A phenylalanine on one strand of the target, the FeS cluster biogenesis domain-containing protein from Chlamydiota, lies against two consecutive leucines of a 121-residue nanobody, the binder studied here. Every structure and binding effect described is a computational prediction, not a measurement.

Target sequence: MSITARAAKKYLDILQEDGKPGWGIRFEERMAGCSGFEYVLDFSEKAEENDEVFVSNGIEIHVEKNMVPRLLGSEIDYVDGLQGAGFKISNPNVRSSCGCGSSHNY

Starting nanobody, numbered sequentially rather than by an antibody scheme: DVQLQESGGGSVQAGGSLTLSCTASGLISSSYALGWYRQAPGKERELIATILTDNIPKYKDSVQGRFIITRDNTGDNTKSTVTLQMNRLKPEDTAVYYCNTWDLLRSEHTWGQGTRVTVSS

Computed backbone of the complex, before any changes:
Amino acid sequence: MSITARAAKKYLDILQEDGKPGWGIRFEERMAGCSGFEYVLDFSEKAEENDEVFVSNGIEIHVEKNMVPRLLGSEIDYVDGLQGAGFKISNPNVRSSCGCGSSHNY
Amino acid sequence: DVQLQESGGGSVQAGGSLTLSCTASGLISSSYALGWYRQAPGKERELIATILTDNIPKYKDSVQGRFIITRDNTGDNTKSTVTLQMNRLKPEDTAVYYCNTWDLLRSEHTWGQGTRVTVSS
Repeated sequence: MSITARAAKKYLDILQEDGKPGWGIRFEERMAGCSGFEYVLDFSEKAEENDEVFVSNGIEIHVEKNMVPRLLGSEIDYVDGLQGAGFKISNPNVRSSCGCGSSHNY
Repeated sequence: DVQLQESGGGSVQAGGSLTLSCTASGLISSSYALGWYRQAPGKERELIATILTDNIPKYKDSVQGRFIITRDNTGDNTKSTVTLQMNRLKPEDTAVYYCNTWDLLRSEHTWGQGTRVTVSS
């Protein structure tokens, strides 16, 4: 589990503006639509008992232990452009979504 | 939950101007971004202008120099108003314009109902 330097800088800026110094980032995967998956990031004040903690570029990444095998090797990046700003996750083992997954369109 | 109120739009002759406005409320952190998309008849919805928490606007080339996006936070980051000033309008700007907010962390978008803009030649 890793986060790029630019994503870490952006996340630290967000934490500072929100008054959350020292918070980590929660990284998880959940099912969305039929057989599809989506990555979810959230603020995480502290690691929970069932978490594995990864440290990258000064950020604690909190992942539930049972999710680690699926998410290991993922990288959190940040893009800032007209294609859509936001945190982007890459995983070398990306799986396809089924073509009927319209459950979260917009 | 984030809630959006859109206003503005309508019909105008080529070369005219219109102002769209969108107030987003229910924002709980600085991780939210705001933008305007448009969808012309028979085309895909496209992002045309965005403004992030650093208040630096970015534009699609087709509107650069003609459209101005501004963001006004009302002092506590739970409410933001984003405005799109559209100048020197062309018939190809005819579209439904959508305000959009999205959470940069959770990748969750909230969409306005859409505001029709018609530019007559």

That phenylalanine is Phe87, and the leucines are Leu104 and Leu105 of the binder's CDR3 loop. CDR1 meets a target helix at Ile14, Glu17 and Asp18, while CDR2 lies near the target's Asp80. Each candidate carries replacements in the current lead, initially the starting nanobody.

## Glutamine at 52

The affinity of the L52Q variant is predicted to come out far ahead of the starting design. Leu52, in CDR2, only grazes the target's Tyr78 and Asp80. Gln52 hydrogen-bonds to the target's Lys10 and Tyr78, and the binder's Thr53 gains a hydrogen bond to Glu17. An amide evidently suits these polar groups better than a hydrocarbon. This candidate becomes the current lead.

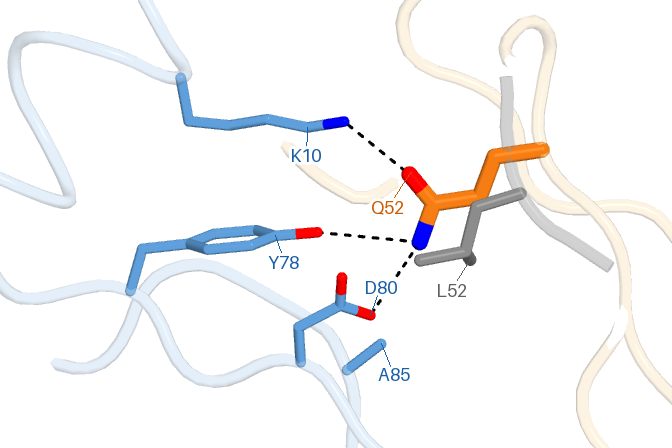
L52Q, with the old side chain gray, the new one orange and target residues Lys10, Tyr78, Asp80 and Ala85 blue. Throughout, dashed lines are the polar contacts of just the one model drawn; the text follows the consensus of the predictions, so the two can differ.

## Tyrosine at 58

K58Y is expected to lower affinity sharply. Lys58, in CDR2, forms a salt bridge with the target's Asp80. Tyrosine rests against Asp80 and Gly81 instead, and the binder shifts. A neutral ring seems a poor substitute for the paired charges, and Lys58 stays.

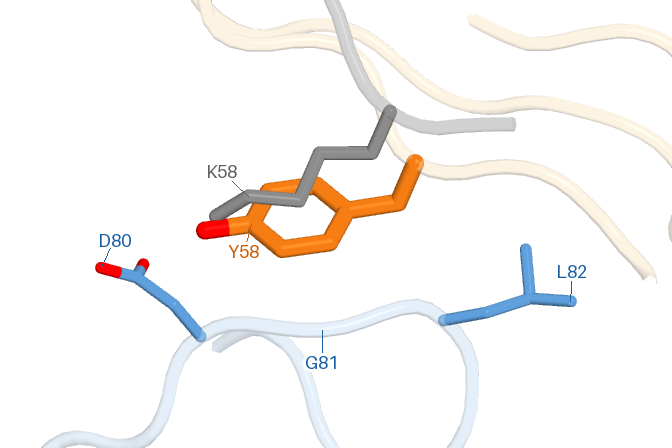
K58Y beside target residues Asp80, Gly81 and Leu82.

## Arginine at 30, asparagine at 107

For S30R with S107N, the computed result is a loss of binding. Ser30, in CDR1, touches the target's Glu17 and hydrogen-bonds to Asp18, both directly and through the backbone. Arginine keeps only the backbone bond, despite its complementary charge. Position 107, in CDR3, makes no steady contact either way, and the binder's Trp102 loses its hydrogen bond to Ala85. Neither replacement is kept.

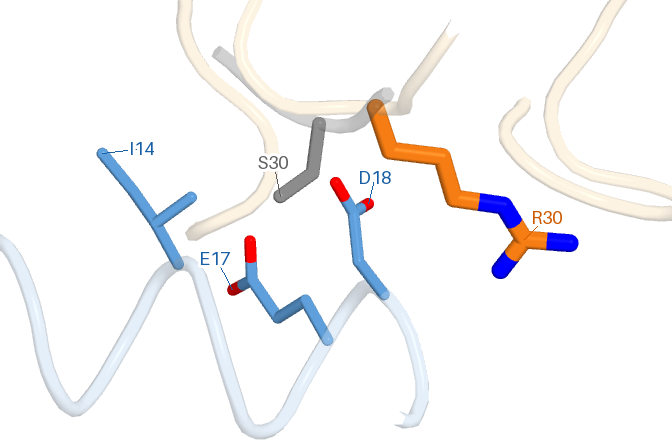
S30R near target residues Ile14, Glu17 and Asp18.

## Histidine at 30

Put simply, S30H makes the modelled binder hold the target much less tightly. Histidine retains serine's hydrogen bonds to the target's Asp18 and adds one to the backbone of Glu17, so the contacts do not explain the loss. Ser30 remains.

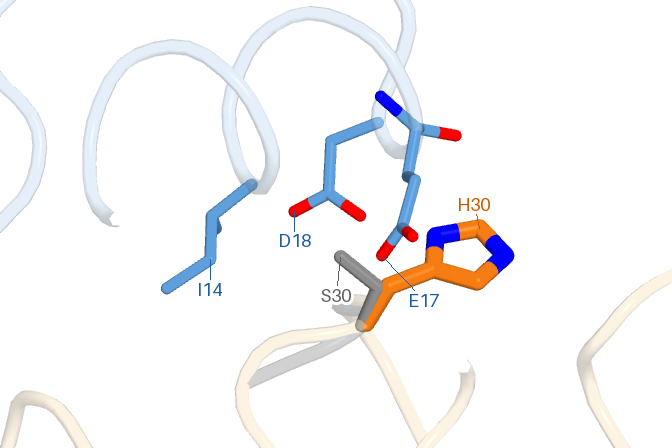
S30H near target residues Ile14, Glu17 and Asp18.

## Lysine at 105, tryptophan at 107

L105K with S107W merits a look because it is predicted to impair binding severely. In the current lead, Leu105 nestles among the target's Tyr11, Leu41, Asp42, Phe43 and Phe87. The candidate has no reliable bound structure and is dropped. Placing a charge in this mostly hydrophobic patch is a plausible cause, though the bulky tryptophan may contribute.

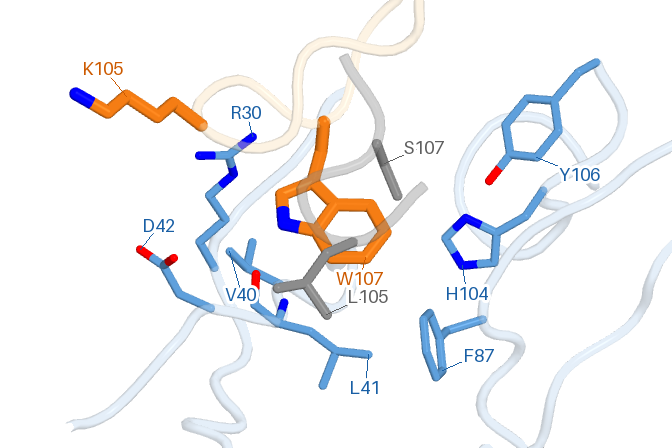
L105K and S107W laid onto the earlier pose, with target residues including Leu41, Asp42 and Phe87.

## Aspartate at 105, tyrosine at 107

With L105D and S107Y, predicted affinity falls far behind the current lead. Again the binder cannot be placed with confidence. Aspartate would give up leucine's nonpolar surface and bring a like charge near the target's Asp42, but its effect cannot be separated from the tyrosine's. Both are discarded.

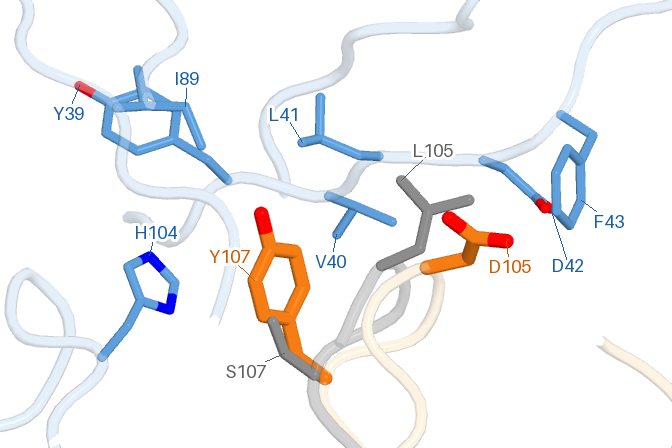
L105D and S107Y laid onto the earlier pose, with target residues including Leu41, Asp42 and Phe43.

## Glutamine at 30, isoleucine at 105

S30Q and L105I together are expected to lower affinity. Isoleucine touches the same target residues as leucine, while Gln30 keeps the backbone bond to Asp18 but loses the other hydrogen bond. Either that loss or isoleucine's different branching could be responsible. The current lead stands.

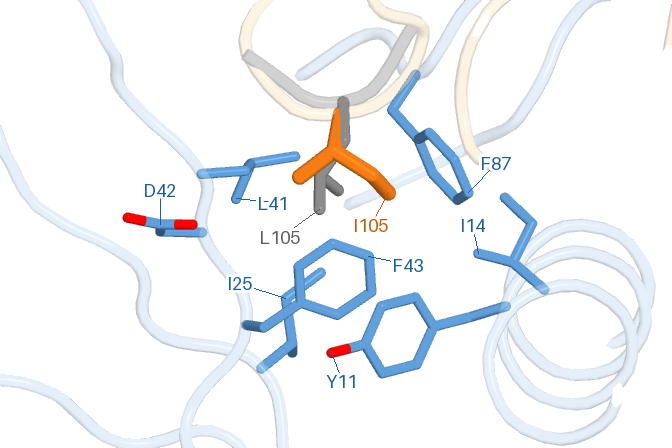
L105I among target residues including Tyr11, Leu41, Phe43 and Phe87.

## Lysine at 31, methionine at 106

The binding prediction for S31K with R106M is a loss. In CDR1, Ser31 touches the target's Ile14, whereas lysine lies against Phe43. In CDR3, methionine gives up Arg106's salt bridge to the target's Asp42 and only skims the surface. New contacts by the binder's Ser29, Leu104 and Leu105 apparently do not compensate, and the pair is set aside.

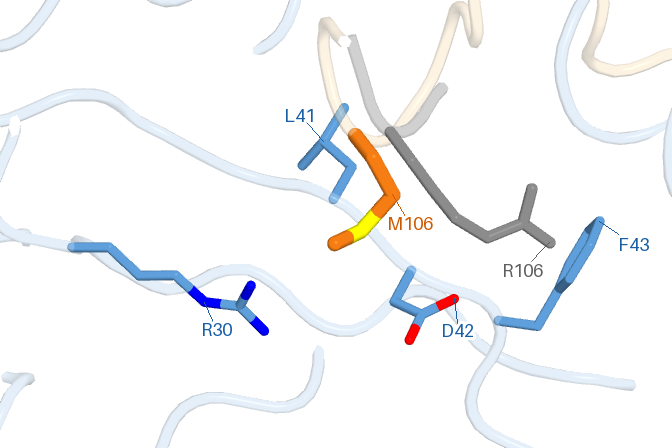
R106M beside target residues Arg30, Leu41, Asp42 and Phe43.

## Asparagine at 30, alanine at 59

S30N with Y59A makes the binder grip less tightly in the model. Asparagine preserves serine's contacts and adds a hydrogen bond to the backbone of the target's Glu17. Position 59, in CDR2, hardly reaches the target's Leu82 before or after. These contacts leave the decline unexplained, and neither replacement goes forward.

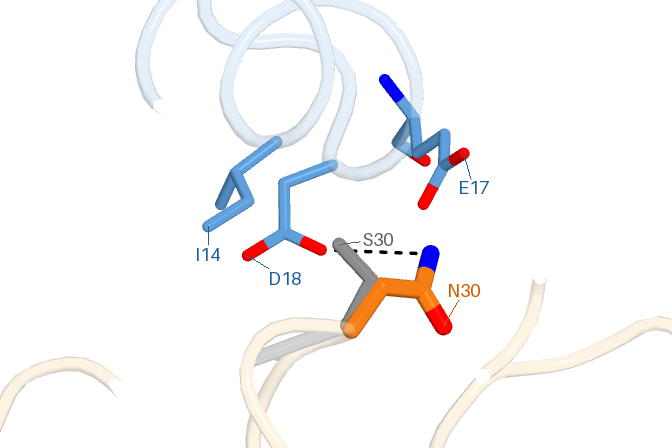
S30N near target residues Ile14, Glu17 and Asp18.

## Arginines at 52 and 105

Q52R with L105R is instructive because it greatly impairs predicted binding. No dependable bound structure emerges. Arg52 would set a positive charge near the target's Lys10, where glutamine makes a hydrogen bond, and Arg105 would put another in the hydrophobic patch. Either could be damaging, and both are dropped.

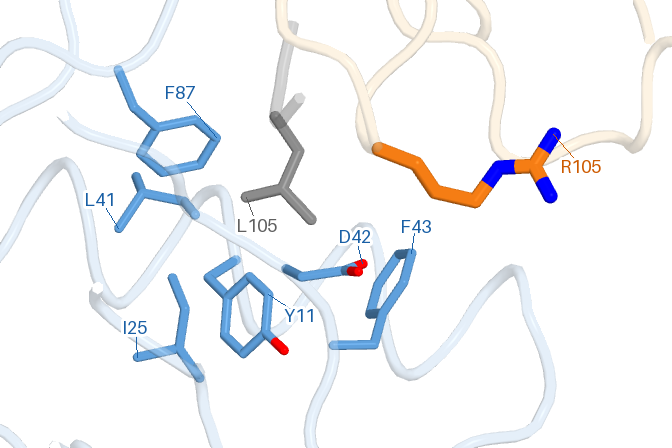
L105R laid onto the earlier pose, with target residues including Tyr11, Leu41, Phe43 and Phe87.

## Leucine at 52, tyrosine at 58

Combining Q52L and K58Y leaves computed affinity far behind the current lead. Leucine forfeits the hydrogen bonds to the target's Lys10 and Tyr78. Tyr58 now hydrogen-bonds to Asp80, but the salt bridge is gone. The result agrees with the single replacements at these positions, so Gln52 and Lys58 stay.

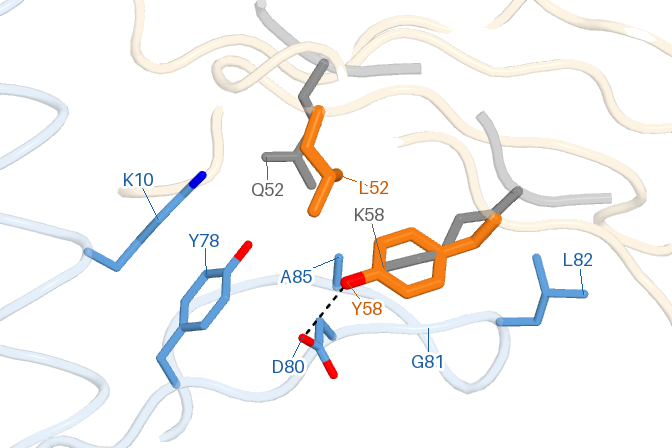
Q52L and K58Y with target residues including Lys10, Tyr78 and Asp80.

## Alanine at 29, tyrosine at 30

S29A with S30Y is expected to lower affinity greatly. CDR1 loses Ser29's contact with the target's Phe43 and Ser30's hydrogen bonds to Asp18. The binder shifts, and both new residues merely brush Asp18. The loop appears to have lost its footing on the helix, and both serines are retained.

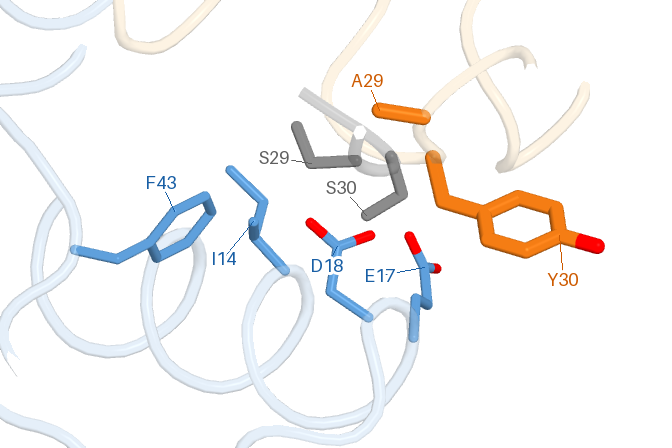
S29A and S30Y with target residues Ile14, Glu17, Asp18 and Phe43.

## Phenylalanine at 105, asparagine at 107

For L105F with S107N, the computed result is a gain in binding. Phenylalanine keeps all of leucine's partners and also reaches the target's Ile25, although the binder's Trp102 loses its hydrogen bond to Ala85. Asn107 still makes no steady contact. Fuller packing of the hydrophobic patch is a reasonable explanation, but neither replacement is tested alone. This candidate becomes the current lead.

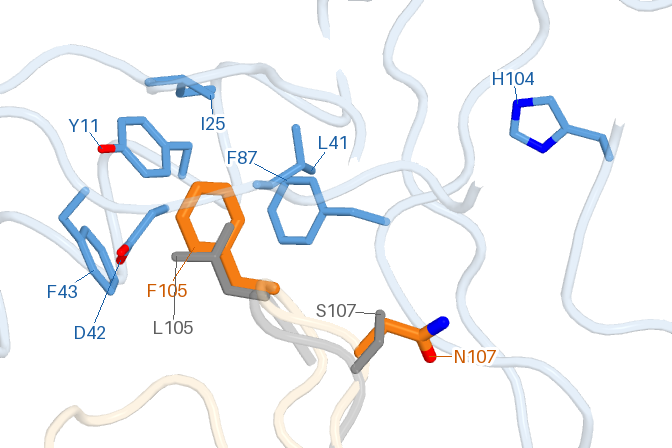
L105F and S107N with target residues including Tyr11, Ile25, Phe43 and Phe87.

## Glutamine at 29, arginine at 104

In short, S29Q with L104R is predicted to make the binder stick far less tightly. In the current lead, Ser29 touches the target's Phe43, while Leu104 lies on Ala85 and Gly86 and forms a backbone hydrogen bond with Phe87. The candidate cannot be positioned reliably and is dropped. Repulsion between Arg104 and the target's Lys10 is possible, but Gln29 may share responsibility.

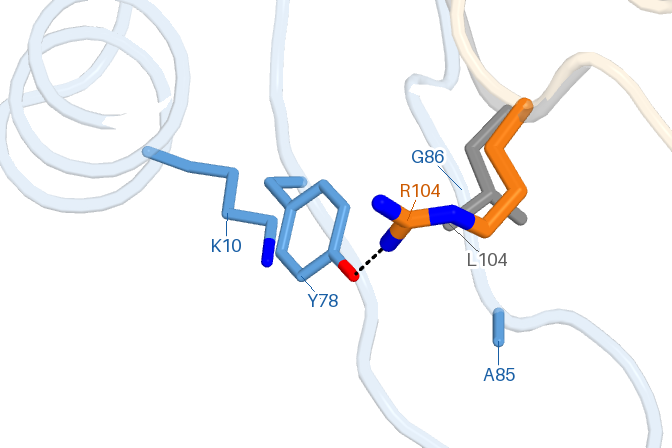
L104R laid out beside target residues Lys10, Tyr78, Ala85 and Gly86.

## Lysine at 31

S31K deserves attention because, alone, it severely impairs modelled binding. Serine rests against the target's Ile14, whereas lysine scarcely touches Ile14 or Phe43. Some contacts form elsewhere, but the binder's Thr53, Phe105 and Arg106 lose packing against Glu17, Ile25 and Phe43, respectively. A long, charged side chain probably fits poorly beside these nonpolar residues. Ser31 stays.

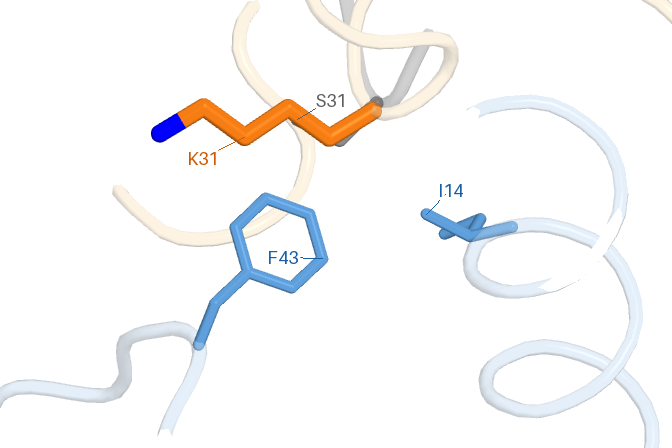
S31K beside target residues Ile14 and Phe43.

## Tyrosine at 104, leucine at 105

With L104Y and F105L, predicted affinity comes out ahead of the current lead. Tyr104 gives up leucine's backbone bond to the target's Phe87 but spreads across Lys10, Ile14, Tyr78, Gly86 and Phe87. The restored Leu105 loses Ile25 and gains a backbone hydrogen bond with Leu41. The binder's Gln52 adds a bond to the backbone of Ala85, while its Ser31 leaves Ile14. The broad tyrosine ring may bridge the target's helix and strands, although its contribution is not isolated. Both replacements are kept.

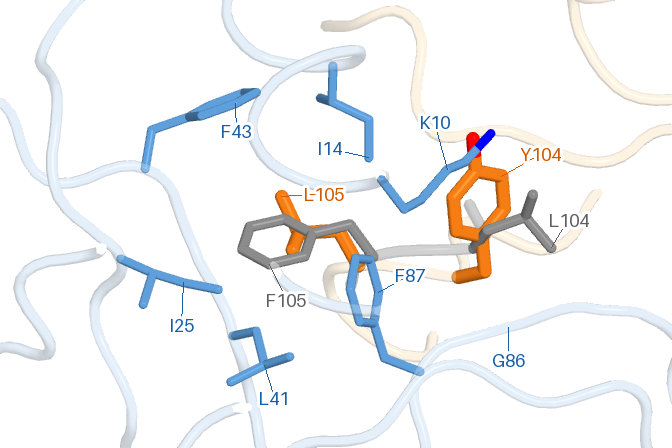
L104Y and F105L with target residues including Lys10, Ile14, Leu41 and Phe87.

## The resulting design

This last candidate is the best overall. It differs from the start by L52Q, L104Y and S107N, has a confidently modelled interface, and is predicted to bind far better.

Final sequence: DVQLQESGGGSVQAGGSLTLSCTASGLISSSYALGWYRQAPGKERELIATIQTDNIPKYKDSVQGRFIITRDNTGDNTKSTVTLQMNRLKPEDTAVYYCNTWDYLRNEHTWGQGTRVTVSS

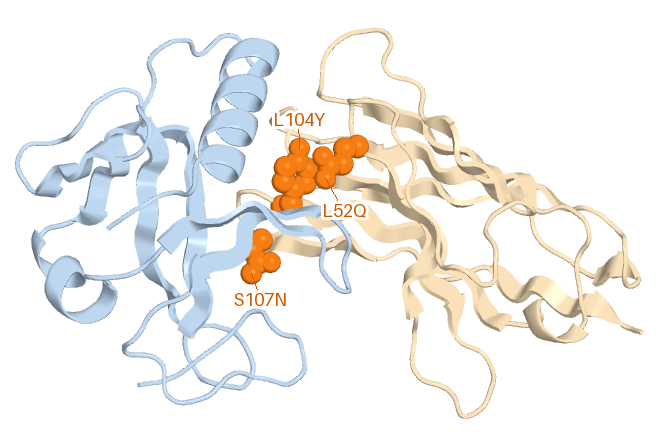
The final complex, with the target pale blue, the binder pale orange and side chains that differ from the start as orange spheres.

## What the target wants

The predictions favor a nonpolar center in CDR3: leucine or phenylalanine at binder position 105 against the target's Tyr11, Leu41, Phe43 and Phe87, with tyrosine at 104 accompanying leucine in the best design. Around it, they favor Gln52 hydrogen-bonding to the target's Lys10 and Tyr78, and Lys58 pairing with Asp80. The best design also retains salt bridges from Arg106 and Glu108 to the target's Asp42 and Arg30.

They disfavor losing the charge at 58 or enlarging the serines at 30 and 31, even when the larger residue adds a hydrogen bond. Charges at 104 and 105 also look best avoided, with the caution that each is tested only alongside another replacement.